Client: The target is holo-[acyl-carrier-protein] synthase: MIKGIGLDIVEINRLAHVLSRQPRLPERILTLNEQDIFHALSEKRQLEFLAGRFAAKEAFAKAYGTGIGRHLSFHDIEIQKDEHGKPFIKSEKTKDDQVHVSITHTKEYAAAQVLIERLSS

The starting nanobody, numbered sequentially along its chain, is: EVQLVESGGGVVQPGGSLRLSCAASGFTDEDYQMYWYRQAAGIERELIASITTDGIPQYVDSVKGRFTISRDNSENTMYLQMNSLRAEDTGLYYCAAFEYIGGFFKLYWGQGTLVTVSS

A model of the two together, with the target as the first chain:
Amino acid sequence: MIKGIGLDIVEINRLAHVLSRQPRLPERILTLNEQDIFHALSEKRQLEFLAGRFAAKEAFAKAYGTGIGRHLSFHDIEIQKDEHGKPFIKSEKTKDDQVHVSITHTKEYAAAQVLIERLSS
Amino acid sequence: EVQLVESGGGVVQPGGSLRLSCAASGFTDEDYQMYWYRQAAGIERELIASITTDGIPQYVDSVKGRFTISRDNSENTMYLQMNSLRAEDTGLYYCAAFEYIGGFFKLYWGQGTLVTVSS
């Protein structure tokens, strides 16, 4: 049973502007594991990575139904990759669910879609 | 106005314990993330622990198993219990907070509390 679906599109230039004013922003959005990946990337790829993860977490929050806020923090959501490089989401908020994520980029935008389905209902 | 005030720093021997507190005020509700950062002499502040609004912690490897972050939302206070302290834990400890409201990122810093671990 599908519990929710979410889609988010991020304008990369707007995120770049925020990052220039608040250089610690990645530490607030990214989990510690994601920060390790982020810091291993070139500066050019860091912005793309941050935009994709932000879009994925916003999409997750929309699928979850609360948005980012009182019931769901950015650090509650971690995007990992499996052995084939496919992204998946790890979160204590959906430990009993199946969560699907897809992330894509253009030069100007990052986008993500998340679908949450209950494993046994 | 949002304010973060740290307390509980001091001088302790290696192997000892300290409990840091961060009193938060000026937030309208409980929907902010909180963090502890540490700054040793000559280096930049480093994130060492974070806690979500629902109390989910994360730790860097160097403190995992020794430090415990917690928060009491009814008192708007975050804690860092530091056990098995080492000389390398000496530094200025900062409380930080993060709000995401209406598409805006709001980042806050405290003034820091000094922890000295000396033999």

Consultant: All structures and binding effects discussed here are computed predictions, not measurements.

Client: What does Leu107Phe do in the binder's CDR3?

Consultant: Leu107 rests against target Gln22, Arg24 and Arg28. The mutation is predicted to stabilize the complex greatly, and this variant becomes the parent. Phe107 trades Arg24 for Leu25, while binder Phe105 gains target Leu15 and the binder's Gly103 backbone bonds to target Arg14. The larger ring probably fills this helical surface better.

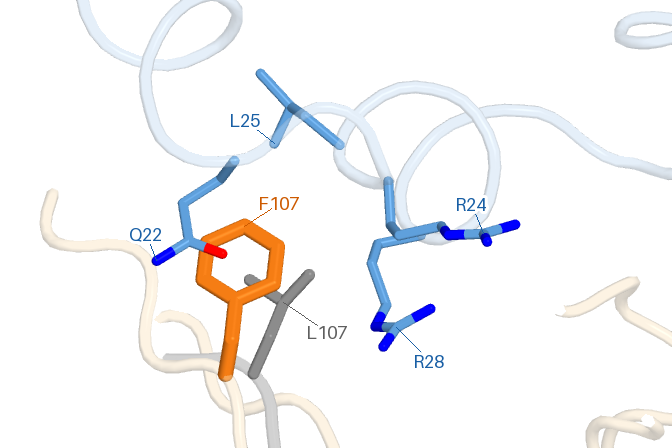
Leu107Phe is shown with target Gln22, Arg24, Leu25 and Arg28, with the old side chain gray, the new one orange and the target residues blue. Throughout, dashed lines are the polar contacts of just the one model drawn; the text goes by what most predictions agree on, which may be fewer bonds.

Client: What about Asp31His/Gln33Tyr/Gln58Leu/Phe107Trp?

Consultant: In CDR1, Asp31 touches target Gly69 and Arg70, and Gln33 meets Ser73 and the His75 backbone. Gln58 in CDR2 contacts target Thr31 and Leu32, and Phe107 fills the patch just described. The variant ranks far lower. It has no reliable pose, and this comparison alone cannot single out a culprit.

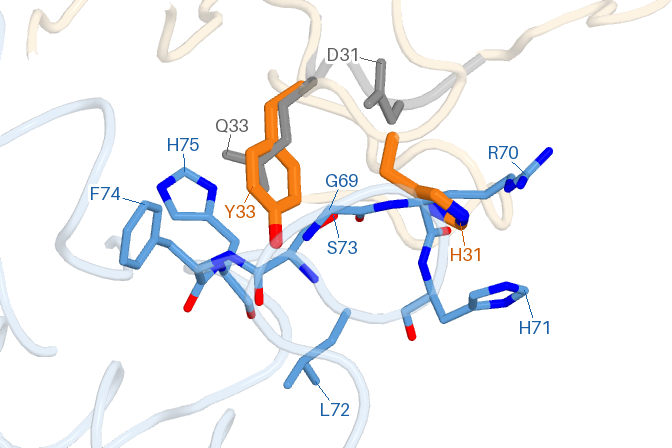
Gln33Tyr and Asp31His are overlaid on the parent's pose beside target Gly69 through His75.

Client: And Asp54Arg in CDR2?

Consultant: Asp54 forms a salt bridge with target Lys93, though it also lies near Asp76. Reversing its charge is predicted to destabilize the complex severely. Arg54 reaches target His71 and Lys93, but probably replaces attraction with repulsion. Neighboring binder Thr52 and Thr53 lose contacts too.

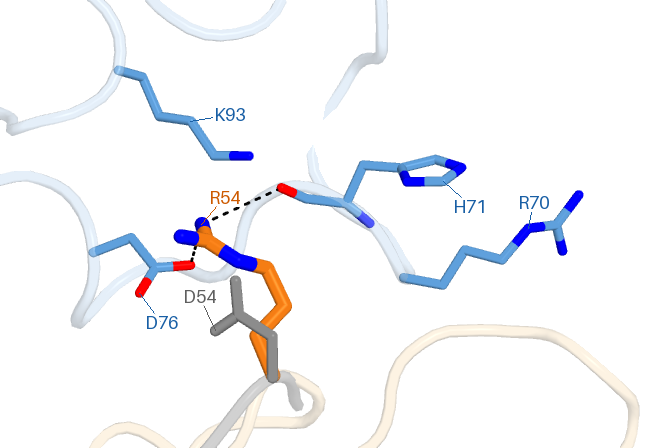
Asp54Arg is shown with target Arg70, His71, Asp76 and Lys93.

Client: How does Phe107Trp fare alone?

Consultant: Phe107 lies against target Gln22, Leu25 and Arg28. Tryptophan ranks far lower, with no dependable pose. Since phenylalanine beats both leucine and tryptophan, the site seems to suit a single ring, with too little room for a double one.

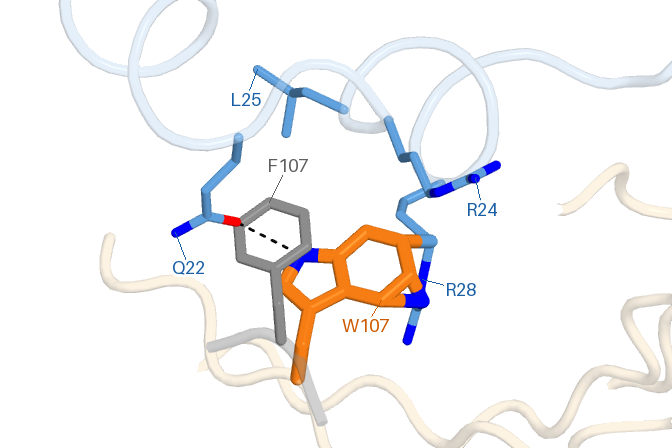
Phe107Trp appears beside target Gln22, Arg24, Leu25 and Arg28.

Client: And Gln58Leu by itself?

Consultant: Gln58 touches target Thr31 and Leu32 and hydrogen-bonds to the Leu32 backbone. A large destabilization is predicted. The binder cannot be placed reliably, but a plausible cause is that leucine's side chain cannot make that bond.

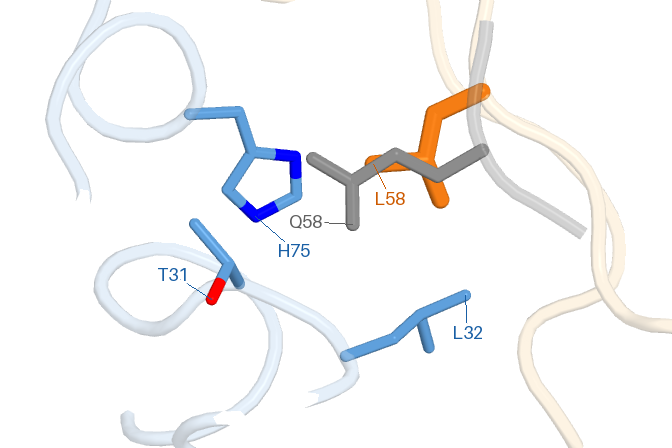
Gln58Leu appears with target Thr31, Leu32 and His75.

Client: What happens with Asp29Ser/Asp31Ser/Thr52Phe/Phe105Leu?

Consultant: Asp29 grazes target Arg70, and Asp31 meets Gly69 and Arg70. Thr52 sits against target Ser73, His75 and Asp76, while Phe105 covers Leu15, Val18, Leu25 and Phe54. This combination ranks far below the parent and yields no trustworthy pose. Shrinking a hydrophobic anchor or crowding position 52 could each contribute.

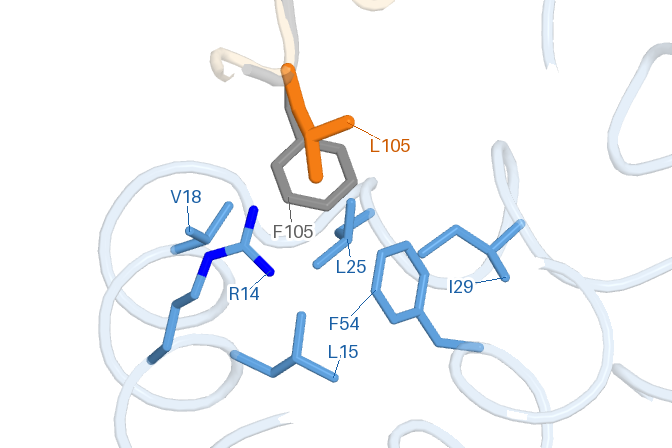
Phe105Leu is overlaid on the parent's pose among target Arg14, Leu15, Val18, Leu25, Ile29 and Phe54.

Client: What does Gln58Thr do?

Consultant: It replaces the glutamine that reaches target Thr31 and the Leu32 backbone, and it is predicted to destabilize the complex strongly. Thr58 still touches Leu32 but loses Thr31 and the hydrogen bond. Polarity without sufficient length appears inadequate here.

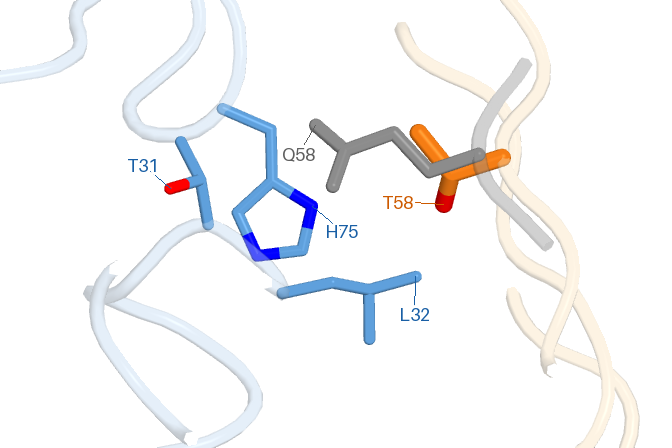
Gln58Thr is drawn with target Thr31, Leu32 and His75.

Client: How about Asp31Glu/Thr52Tyr/Tyr100Lys/Gly103Ile?

Consultant: Asp31 and Thr52 contact the target's Gly69 to Asp76 stretch. In CDR3, Tyr100 nestles against target Phe54, Ile68 and Phe74 and bonds to Glu58, while Gly103 bonds through its backbone to target Arg14. The variant ranks far lower, without a credible pose. Losing the tyrosine ring may matter, but that effect is not isolated.

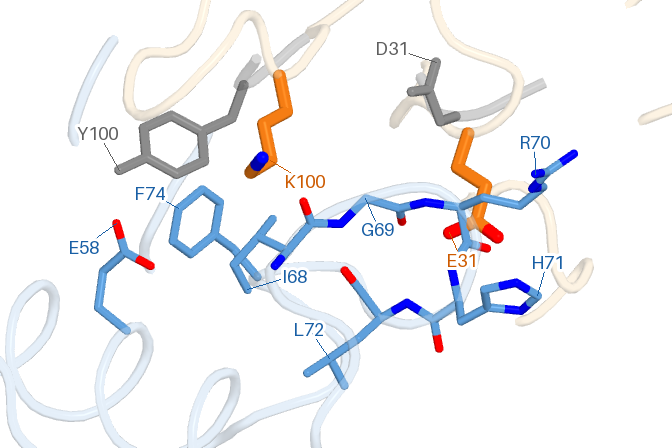
Tyr100Lys and Asp31Glu are overlaid on the parent's pose near target Glu58, Ile68, Gly69, Arg70 and Phe74.

Client: And Thr52Tyr alone?

Consultant: Thr52 fits against target Ser73, His75 and Asp76. Tyrosine is predicted to destabilize the complex greatly. It retains only Ser73, and binder Ser50, Thr53 and Gln58 each lose a hydrogen bond, suggesting that its bulk pushes CDR2 out of place.

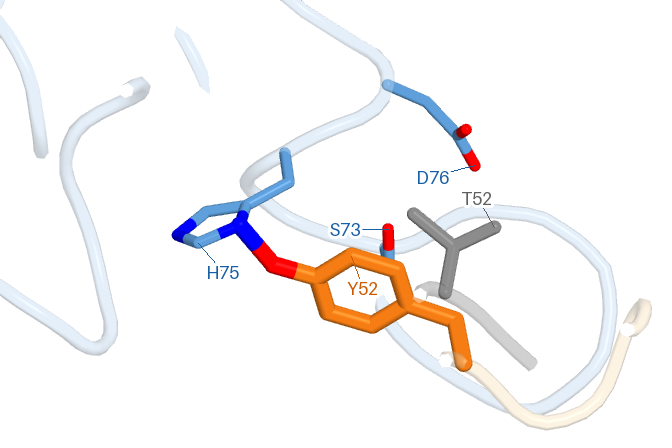
Thr52Tyr is shown beside target Ser73, His75 and Asp76.

Client: What about nearby Ser50Gln?

Consultant: Ser50 hydrogen-bonds to target His75. The ranking is essentially unchanged, so serine stays. Gln50 leans on His75 without the bond, and binder Tyr35 also gains contact with it. Added packing may offset the lost bond.

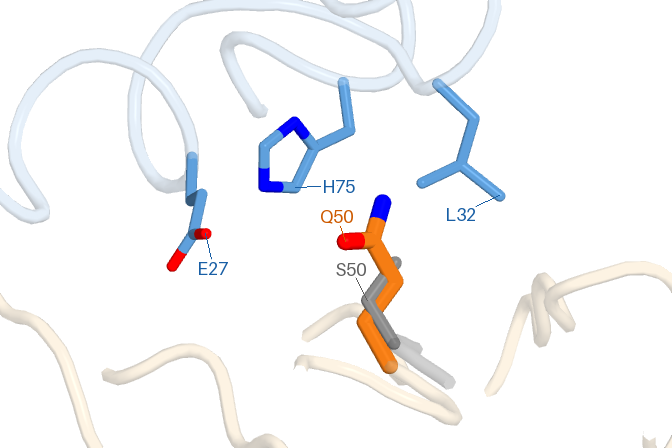
Ser50Gln appears with target Glu27, Leu32 and His75.

Client: How does Phe105Trp compare?

Consultant: Phe105 occupies the hydrophobic patch of target Leu15, Val18, Leu25 and Phe54. Tryptophan ranks far lower. It picks up target Arg14 but loses Leu25, so the larger ring probably sits less snugly.

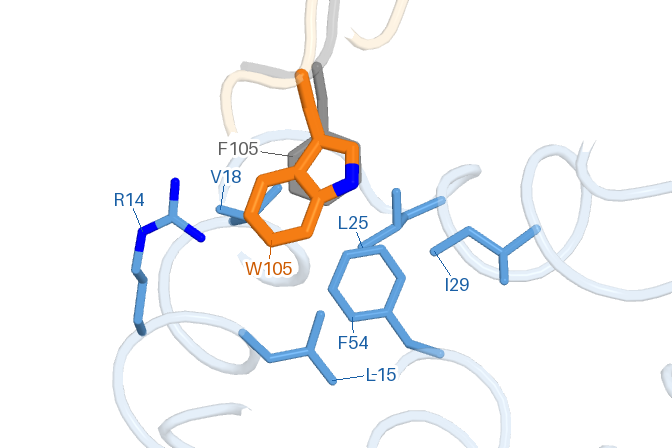
Phe105Trp is drawn among target Arg14, Leu15, Val18, Leu25, Ile29 and Phe54.

Client: And Asp31Glu/Tyr35Phe/Thr52Ile/Tyr100Phe?

Consultant: Asp31 and Thr52 lie along the target's Gly69 to Asp76 stretch, Tyr35 in CDR1 touches target Arg28, and Tyr100 bonds to target Glu58. Together the mutations are predicted to destabilize the complex severely, leaving its pose uncertain. Removing the Tyr100 hydroxyl or enlarging Thr52 might be responsible, but their effects cannot be separated.

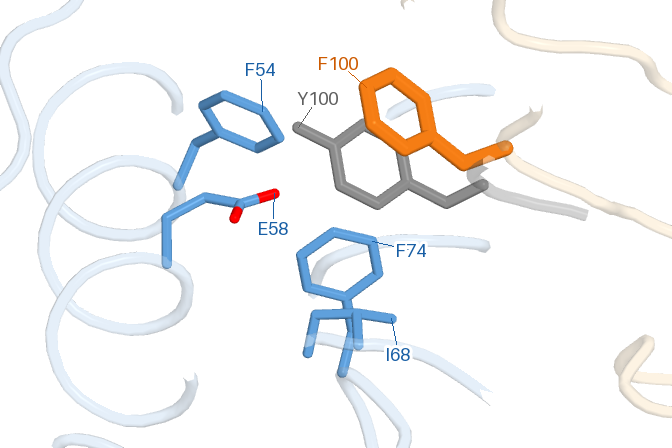
Tyr100Phe is shown with target Phe54, Glu58, Ile68 and Phe74.

Client: What does Gln58Glu do?

Consultant: Binder Gln58 contacts target Thr31 and Leu32, bonding to the latter's backbone. Glutamate ranks higher, and this variant becomes the parent. It preserves those contacts and gains a hydrogen bond to target His75, which binder Ser50 gives up. Unlike leucine or threonine, it combines glutamine's reach with a strong acceptor, apparently outweighing the nearby negative charge of target Glu78.

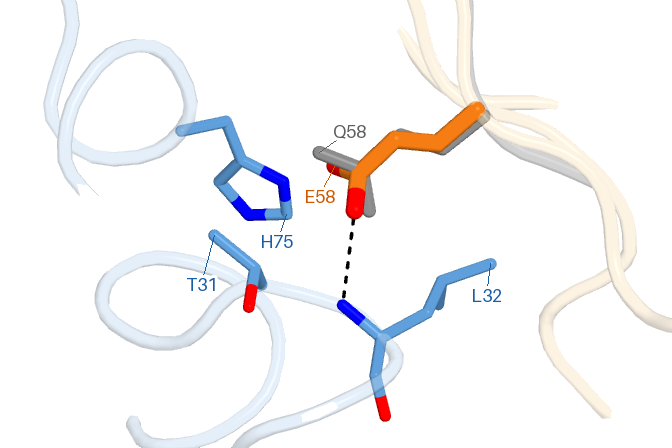
Gln58Glu appears beside target Thr31, Leu32 and His75.

Client: What about Asp31Lys/Gln33Gly/Ser50Tyr/Tyr100Lys?

Consultant: Asp31 touches target Gly69 and Arg70. Gln33 now bonds to target His75, which Ser50 only brushes, and Tyr100 meets target Phe54, Glu58, Ile68 and Phe74. The variant falls far below the parent, with no settled pose. A positive charge near Arg70 and the loss of the Tyr100 ring are among several possible causes.

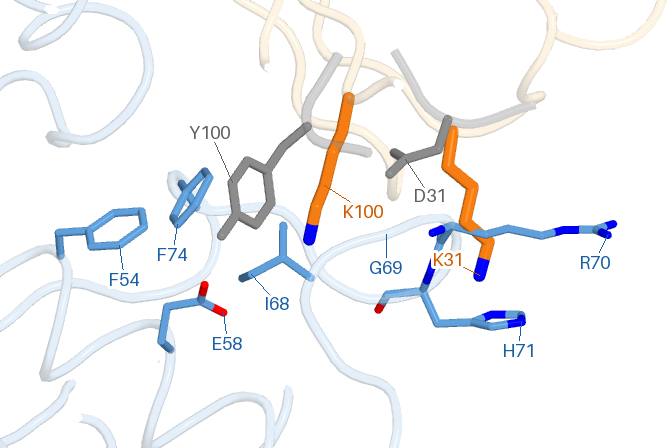
Tyr100Lys and Asp31Lys are overlaid on the parent's pose near target Phe54, Glu58, Ile68, Arg70 and Phe74.

Client: And Glu99Asn in CDR3?

Consultant: Glu99 makes no persistent contact with the target. Predicted stability stays about level, and the parent is retained. Asn99 makes no lasting contact either, which probably explains the indifference.

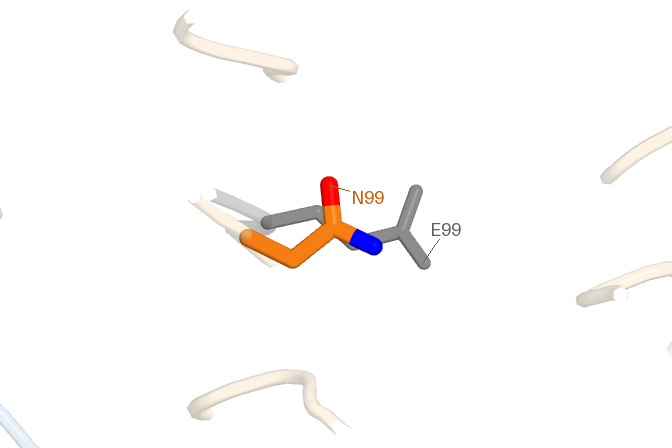
Glu99Asn is shown with no target residue close enough to draw.

Client: How does Asp31Gln fare?

Consultant: Asp31 rests on the target loop at Gly69 and Arg70. The variant ranks about the same, so aspartate stays. Gln31 keeps only the Arg70 contact, suggesting that a negative charge is not essential at this position.

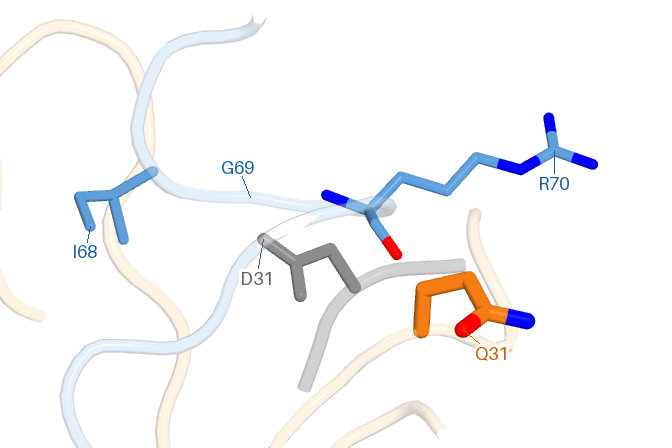
Asp31Gln appears with target Ile68, Gly69 and Arg70.

Client: And its neighbor, Glu30Ser?

Consultant: Glu30 only skims target Arg70. Serine is predicted to destabilize the complex. It has no steady target contact, although binder Asp31 gains a salt bridge to Arg70. Less negative charge near that arginine may matter, but the contacts do not clearly explain the drop.

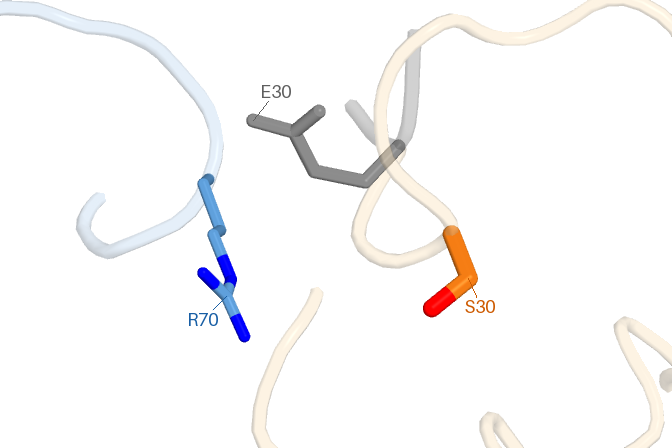
Glu30Ser is drawn beside target Arg70.

Client: What happens with Asp29Phe/Tyr35Phe/Glu99Asn/Lys106Arg?

Consultant: Tyr35 lies against target Arg28, while the other three have no consistent target contact. This variant ranks higher and becomes the parent. Phe35 keeps Arg28, and the others remain unengaged. Elsewhere, binder Asp31 gains a salt bridge to target Arg70, and binder Gln33 and Thr53 bond to the target backbone at Phe74 and Gly69, respectively, though Tyr100 loses target Ile68. The benefit may be indirect, and no single mutation can be credited.

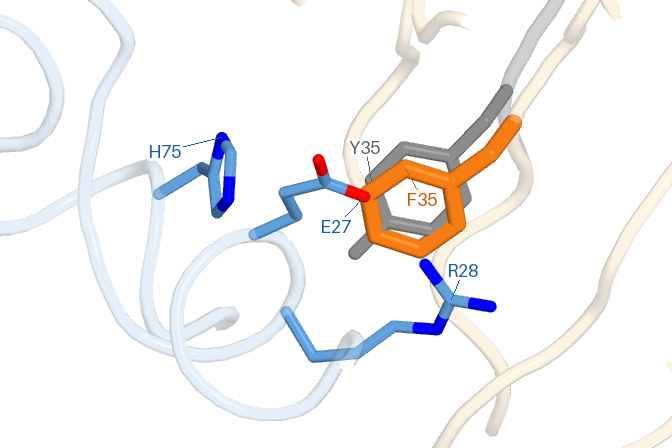
Tyr35Phe is shown with target Glu27, Arg28 and His75.

Client: Which design ranks highest overall?

Consultant: That latest parent, carrying Asp29Phe/Tyr35Phe/Gln58Glu/Glu99Asn/Lys106Arg/Leu107Phe. It ranks far above the start, and its interface is predicted with confidence. Its sequence is: EVQLVESGGGVVQPGGSLRLSCAASGFTFEDYQMFWYRQAAGIERELIASITTDGIPEYVDSVKGRFTISRDNSENTMYLQMNSLRAEDTGLYYCAAFNYIGGFFRFYWGQGTLVTVSS

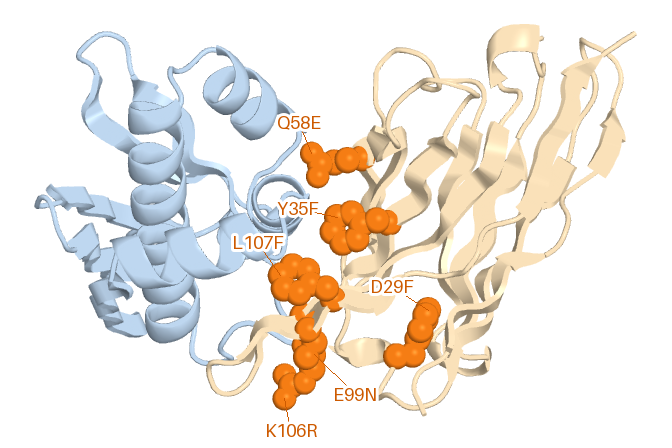
The whole final complex is shown with the target pale blue, the binder pale orange and the side chains that differ from the start as orange spheres.

Client: So what does this target want from a binder?

Consultant: The predictions favor an aromatic CDR3 of carefully matched size. Phenylalanine at binder positions 105 and 107 suits the helical patch around target Val18 and Leu25. Binder Tyr100 covers target Phe54 and Phe74, though it changes only in combinations, so its individual importance is less certain.

In CDR2, they favor compact Thr52, acidic Asp54 facing target Lys93, and a long hydrogen-bond acceptor at position 58, preferably glutamate, reaching target His75 and the Leu32 backbone. In CDR1, glutamate is preferred to serine at position 30, near target Arg70. Binder positions 31, 50 and 99 each tolerate a neutral amide.

The changes to avoid, by these predictions, are tryptophan at 105 or 107, a bulky ring at 52, a positive charge at 54, and a short or nonpolar side chain at 58.